Mutating a nanobody against a hemerythrin-like protein

The starting design is a nanobody that lies across a helical face of its target, a hemerythrin-like domain-containing protein from the Telluria group.

Target sequence: METRKRHAALFDALTRLTHVPDAHVAKGLLELTEAIEFEFRLADERMEAAGCPGLHAQREWRARMLGALHRAAPSATSGNMRDIRHMVAMLPYWLYDHFSTIEAVLPANHPACPATVWH

Starting nanobody: QVQLQESGGGLVQPGGSLRLSCTASESILSLAIVGWYRQISGKERELVARILIALDITDYSDSVKGRFTITRDNTKNTVYLQMNSLKRGDTAVYYCNARKPRGGRLVDIWGQGTQVTVSS

The predicted pose of the binder on its target:
């Protein structure tokens, strides 16, 4: 319940960021990056507690994502706005995909994560 | 509807190299994620490599890390998989996958696949 509520609020804020004026994008992105980092720390803790074999790869991906977001916020004030807007527009979709993958491998009553397999 | 066309598969000796191409029927800038999956005979399809188009962030399976490189060329609407130091265990059908934003969710688009065979 609380995780679902936090994620809903996060995705609402990500959607609103796509509509803010250019002058406010850098601050909004920085604030959302902090919220994303918090959710990533919780995901790391949940996967570690469950003994997920994919934790290392997931942590690396999350760290690269955070690094890219931290680099992007200063760029938003330098006239690179078109690229920043493209990234901001895609961000909800990348995060939805990532969190949905975590929910697929962390069942409520299952202590270990299966390997991700797709058809 | 977006279509993906793979090319570049074939027969190669162990230690050899191949480059796979995935060309989209529209701009890859409209895609959130493009990736390569493979299906080794008798196994389920598995992720090989993927790239987040707008951020150029890449992700690799442990079995290919350091040997395979995913890249893109926006002007050709193409994503590449450079496959070096190929092993017999890399023999599989390789599929291009794209995830496209649509109405608040991601839609999966799959190519037809291209065979890679590593044999002496």
């Amino acid at each position: 319940m609380e995780t679902r509520k936090r994620h809903a609020a996060l995705f609402d804020a990500l959607t609103r960021l796509t509509h803010v004026p250019d002058a406010h994008v850098a601050k909004g992105l920085l604030e959302l990056t902090e919220a994303i980092e918090f959710e990533f720390r919780l995901a790391d803790e949940r996967m570690e507690a469950a003994g997920c074999p994919g934790l290392h790869a997931q942590r690396e991906w999350r760290a690269r994502m955070l690094g890219a977001l931290h680099r992007a916020a200063p760029s938003a004030t330098s006239g690179n706005m078109r690229d920043i807007r493209h990234m901001v527009a895609m961000l909800p979709y990348w995060l939805y995909d990532h969190f949905s993958t975590i929910e697929a491998v962390l069942p409520a009553n299952h202590p270990a994560c299966p390997a991700t397999v797709w058809h | 509807q977006v279509q993906l066309q793979e090319s570049g598969g074939g027969l190669v000796q162990p230690g050899g190299s191949l480059r796979l191409s995935c060309t989209a029927s529209e701009s890859i800038l409209s895609l959130a994620i493009v990736g390569w999956y493979r299906q080794i005979s008798g196994k389920e399809r598995e992720l090989v490599a993927r790239i987040l188009i707008a951020l150029d962030i890449t992700d690799y399976s442990d079995s290919v890390k350091g040997r395979f490189t995913i890249t893109r060329d926006n002007t050709k609407n193409t994503v590449y998989l450079q496959m070096n130091s190929l092993k017999r265990g890399d023999t599989a059908v390789y599929y291009c996958n794209a995830r496209k934003p649509r109405g608040g969710r991601l839609v999966d688009i799959w190519g037809q696949g291209t065979q890679v065979t590593v044999s002496s």

Residues are numbered sequentially along each chain, without an antibody scheme. The binder's CDR1 and CDR2 loops gather around the target's Trp94, with CDR2 extending to Trp61 and Met65. CDR3 covers the target's Met90 and Tyr93, while binder Arg50 and Arg99 form salt bridges with target Asp97.

All structures and binding changes here come from computation, not experiment. Each mutant is compared with its parent, the best design up to that point.

What does L31K do in CDR1, where the leucine only grazes the target's Met90? Predicted binding is weaker. The lysine lies against target His86, but the binder shifts and loses its backbone hydrogen bonds to His86 and Trp94, which may explain the cost.

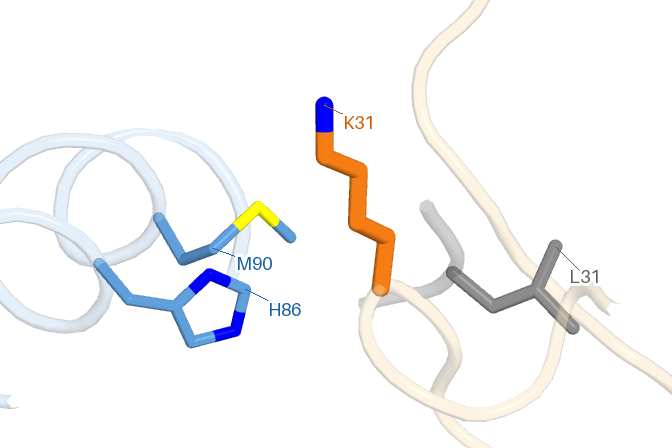
L31K near the target's His86 and Met90, with the old side chain gray, the new one orange and target residues blue. Dashes in these pictures mark polar contacts in a single prediction; the text follows the consensus of the predictions, so the two can differ.

Can R50K stand in for the CDR2 arginine that pairs with the target's Asp97? The mutation is predicted to be harmful. Lysine keeps the charge but trades the salt bridge for a hydrogen bond to the backbone of target His119. Arginine's longer reach and broader tip probably suit the aspartate better.

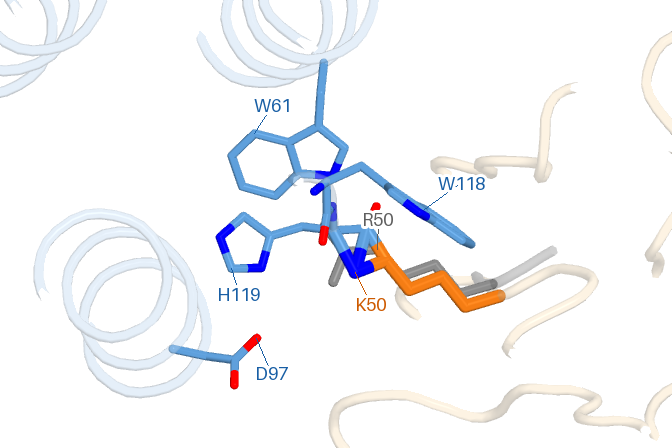
R50K with the target's Trp61, Asp97, Trp118 and His119.

How about R105T, at a CDR3 arginine that just brushes the target's Tyr93? Predicted binding is stronger, and this mutant becomes the parent. Threonine makes only light contact with target Tyr93 and Tyr96, too little to explain the gain.

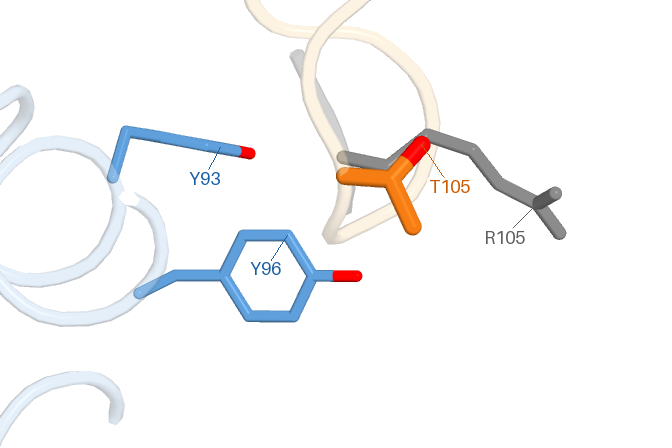
R105T beside the target's Tyr93 and Tyr96.

What if R50Q puts a neutral side chain opposite the target's Asp97 in place of the salt-bridging arginine? Predicted binding is much weaker, and no reliable binding arrangement emerges. Glutamine can donate hydrogen bonds, but the greater cost than with lysine suggests that positive charge matters here.

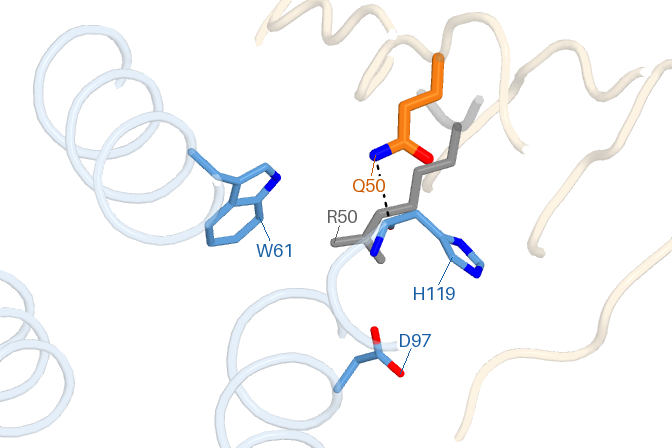
R50Q with the target's Trp61, Asp97 and His119.

How does L106W fare in CDR3, where leucine rests against the target's Tyr93 and Asp97? It is predicted to be very harmful. Tryptophan keeps those neighbors and adds target Tyr96, so lost contacts are not the explanation. The bulky ring may simply fit poorly.

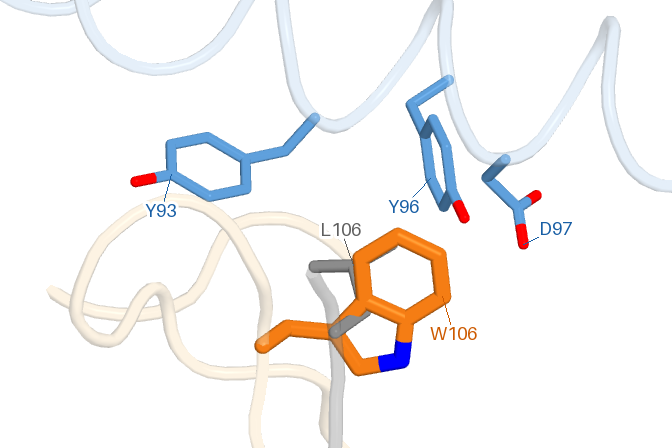
L106W among the target's Tyr93, Tyr96 and Asp97.

What happens with L52Y, at the CDR2 leucine touching the target's Trp61 and Trp94? Predicted binding weakens. Tyrosine touches both tryptophans and even forms a hydrogen bond with Trp61, but that may not compensate for fitting a ring into this space.

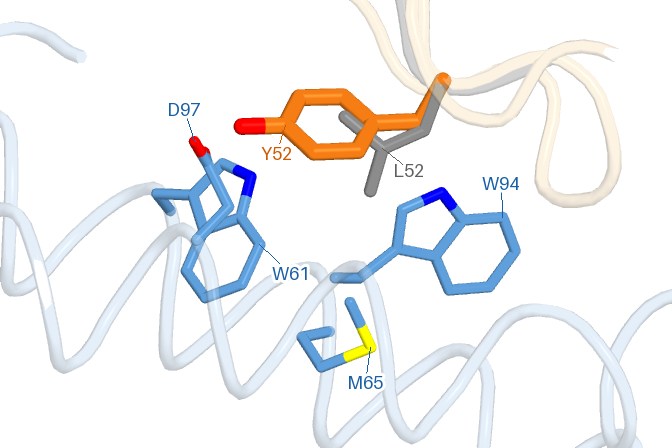
L52Y with the target's Trp61, Met65, Trp94 and Asp97.

And I33T, at a CDR1 isoleucine that meets the target's Trp94 and Asp97? This mutation is predicted to be very harmful, leaving the binder's placement uncertain. Threonine is similarly branched but smaller and polar, so the position probably needs isoleucine's nonpolar bulk.

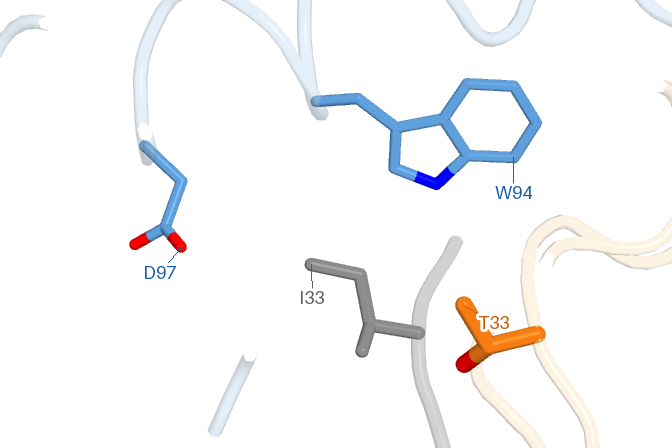
I33T near the target's Trp94 and Asp97.

What does L52F, a ring with no hydroxyl, do in place of the leucine against the target's Trp61 and Trp94? Predicted binding is weaker. Both contacts survive, but binder Ile57 loses touch with target Met65. Since tyrosine also loses ground, ring size is the likelier problem than polarity.

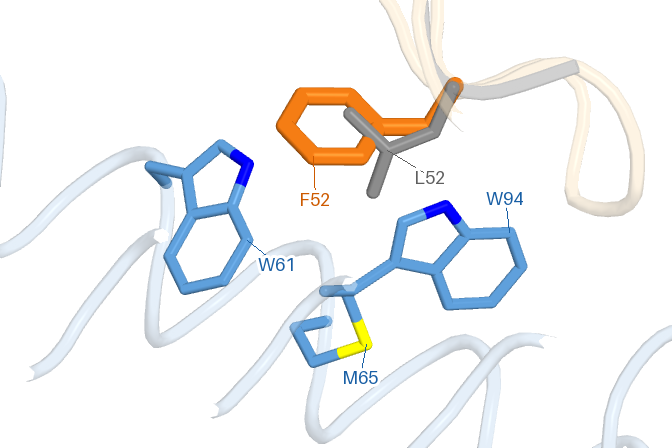
L52F with the target's Trp61, Met65 and Trp94.

What comes of S30R+R99W, replacing a CDR1 serine at the edge of the target's Met90 and the CDR3 arginine paired with its Asp97? Predicted binding is far weaker, with no dependable model of the complex. Losing the salt bridge is a plausible cause, though the two mutations cannot be separated.

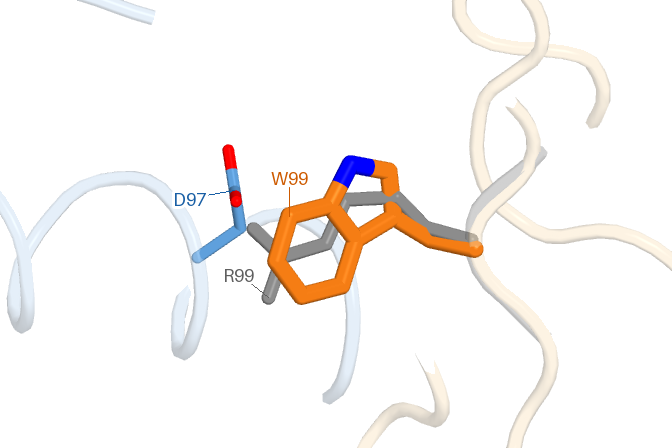
R99W near the target's Asp97, with the mutant laid onto the earlier design's pose.

Does I57V matter, shortening a CDR2 isoleucine that lies against the target's Trp61, Arg64 and Met65? It is predicted to be harmless but no improvement, so the parent stays. Valine's touch is lighter, perhaps offset by gains nearby, including a salt bridge from binder Asp59 to target Arg64.

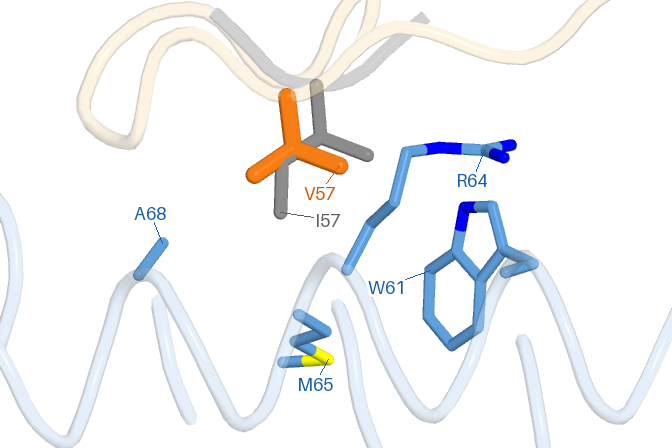
I57V with the target's Trp61, Arg64, Met65 and Ala68.

What about L29V+R50F, changing the CDR1 leucine that contacts the target's His86 through side chain and backbone, along with an arginine bridged to its Asp97? The pair is predicted to be very harmful, and the binder's position becomes unclear. Phenylalanine cannot form a salt bridge, which fits the earlier mutants at 50, but valine's share is unknown.

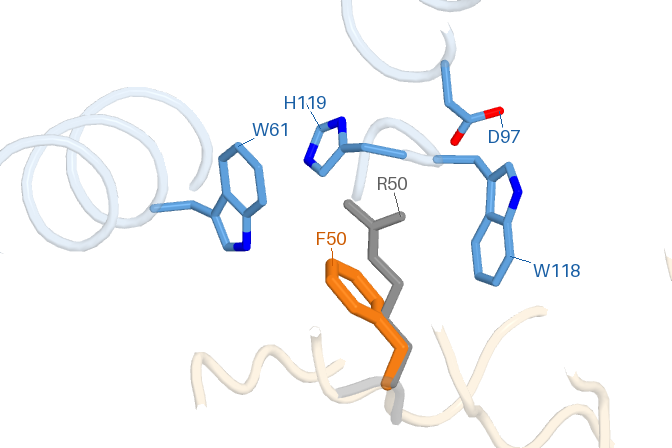
R50F with the target's Trp61, Asp97, Trp118 and His119.

What does R99I do alone, exchanging the CDR3 partner of the target's Asp97 for a nonpolar residue? Predicted binding is much weaker, and no trustworthy complex results. With this position isolated, the likely lesson is that the aspartate needs both binder arginines.

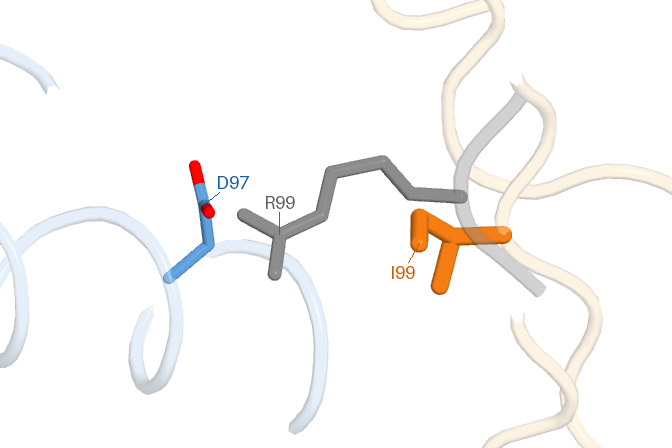
R99I beside the target's Asp97.

How does L52F+P101N turn out, replacing the leucine at the target's Trp61 and Trp94 and the CDR3 proline against its Met90 and Tyr93? Predicted binding is far weaker. The binder sits differently, with Phe52 at target Glu31 and Ala35, and Asn101 at target Leu30. L52F alone costs less, so losing proline's rigid, nonpolar ring probably adds to the damage.

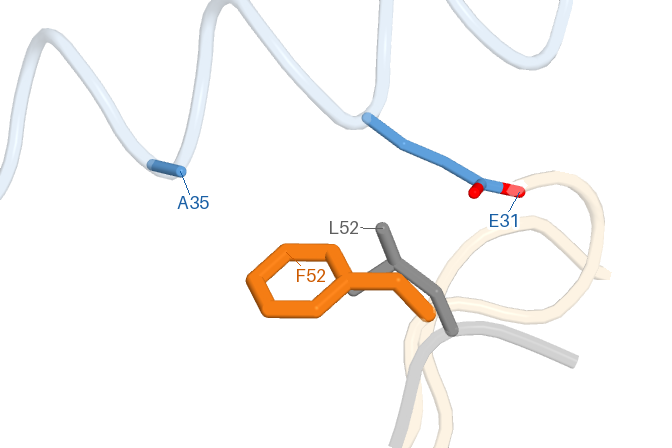
L52F near the target's Glu31 and Ala35, with the old binder laid onto the new pose.

What follows from L52T+A54L, shrinking the leucine at the target's Trp61 and Trp94 while enlarging a CDR2 alanine against its His86 and Trp94? The pair is predicted to be helpful and is carried forward. Thr52 hydrogen-bonds to Trp61 and still touches Trp94, while Leu54 also reaches target Met87. Binder Ile33 loses contact with Trp94, and binder Asp59 with Trp61. The redistributed bulk may fit better, but neither mutation can be credited alone.

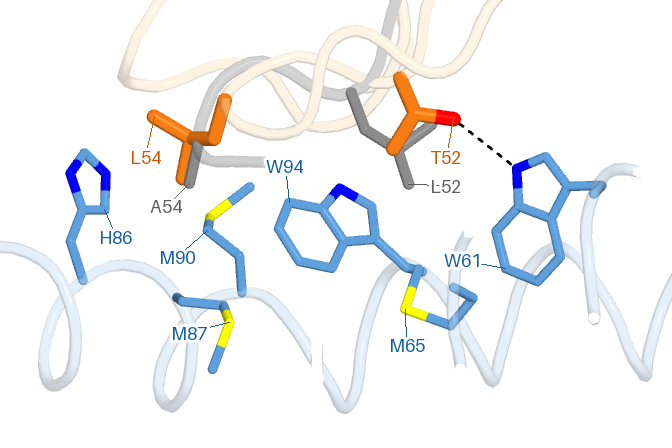
L52T+A54L with the target's Trp61, Met65, His86, Met87, Met90 and Trp94.

What if L54Q makes that new leucine polar, where it rests against the target's His86, Met87 and Trp94? Predicted binding is stronger, giving a new parent. Glutamine keeps those contacts and adds hydrogen bonds to His86 and the backbone of target Asp83. These likely outweigh small losses elsewhere, such as binder Leu55's contact with Met87.

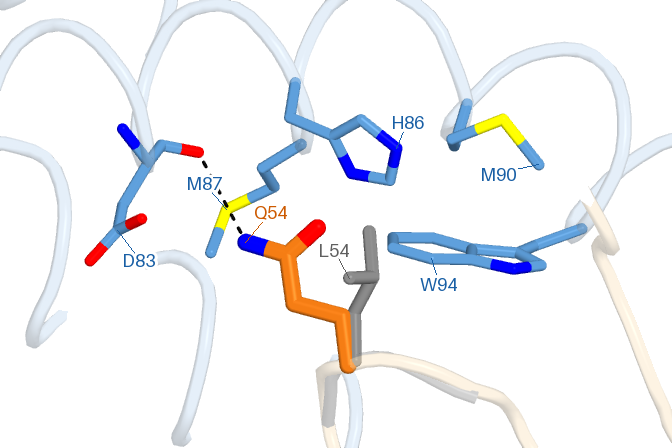
L54Q with the target's Asp83, His86, Met87, Met90 and Trp94.

How does CDR3 respond to P101A+L106Y, at the proline against the target's Met90 and Tyr93 and the leucine against its Tyr93, Tyr96 and Asp97? The combination is predicted to be very harmful, and the model cannot place the binder with confidence. A looser loop, an oversized ring or both could be responsible.

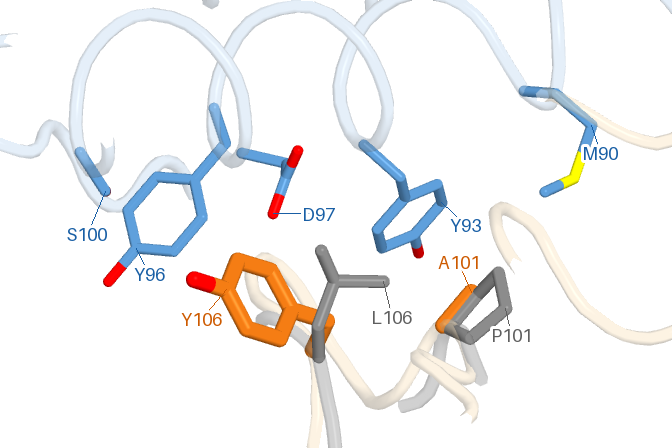
P101A+L106Y with the target's Met90, Tyr93, Tyr96, Asp97 and Ser100.

What does I57K do where isoleucine covers the target's Trp61, Arg64 and Met65? Predicted binding is much weaker, with no reliable placement. Valine is tolerated here, so the likely trouble is a positive charge on a largely nonpolar patch beside Arg64.

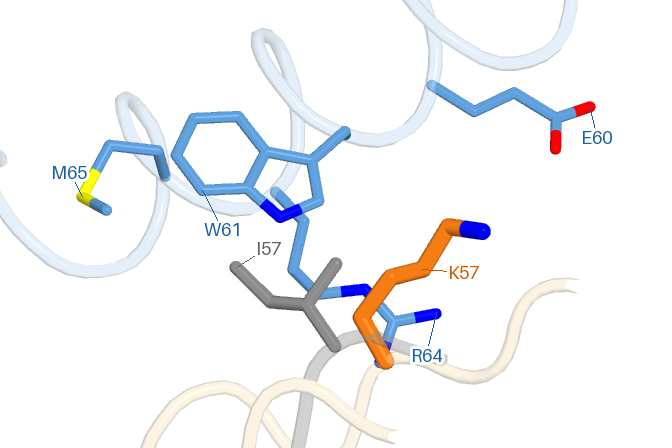
I57K with the target's Glu60, Trp61, Arg64 and Met65.

The best design overall carries L52T+A54Q+R105T. Its predicted binding is much stronger than the starting design's, and its interface is modelled with confidence.

Final nanobody: QVQLQESGGGLVQPGGSLRLSCTASESILSLAIVGWYRQISGKERELVARITIQLDITDYSDSVKGRFTITRDNTKNTVYLQMNSLKRGDTAVYYCNARKPRGGTLVDIWGQGTQVTVSS

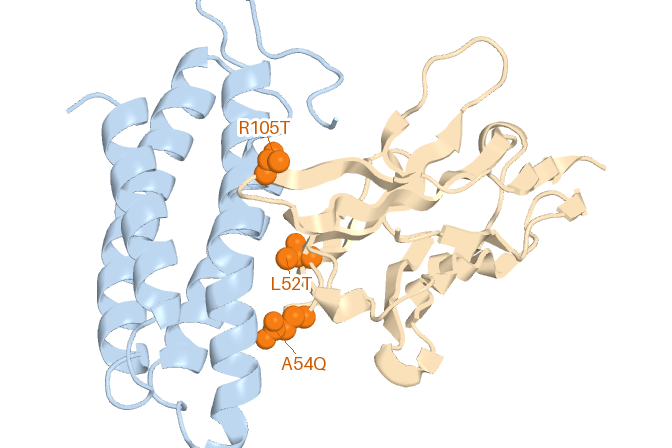
The whole final complex, with the target pale blue, the binder pale orange and side chains that differ from the start as orange spheres.

The predictions favor a binder that meets the target's Asp97 with arginines at both 50 and 99. They favor moderately sized nonpolar side chains around it: isoleucine at binder position 33, leucine at 106 against the target's tyrosines, and probably proline at 101 over Met90 and Tyr93. Binder position 57 suits isoleucine or valine, next to Leu55 on the target's Met65.

Polar groups appear useful where they fit and find partners, as binder Gln54 does with target His86 and Asp83, accompanied by Thr52 at Trp61. Threonine is preferred to arginine at binder position 105, for unclear reasons. The predictions argue against aromatic rings at binder positions 52 and 106, lysine at 31 or 57, and changes that disturb CDR1's backbone hydrogen bonds to the target's His86 and Trp94.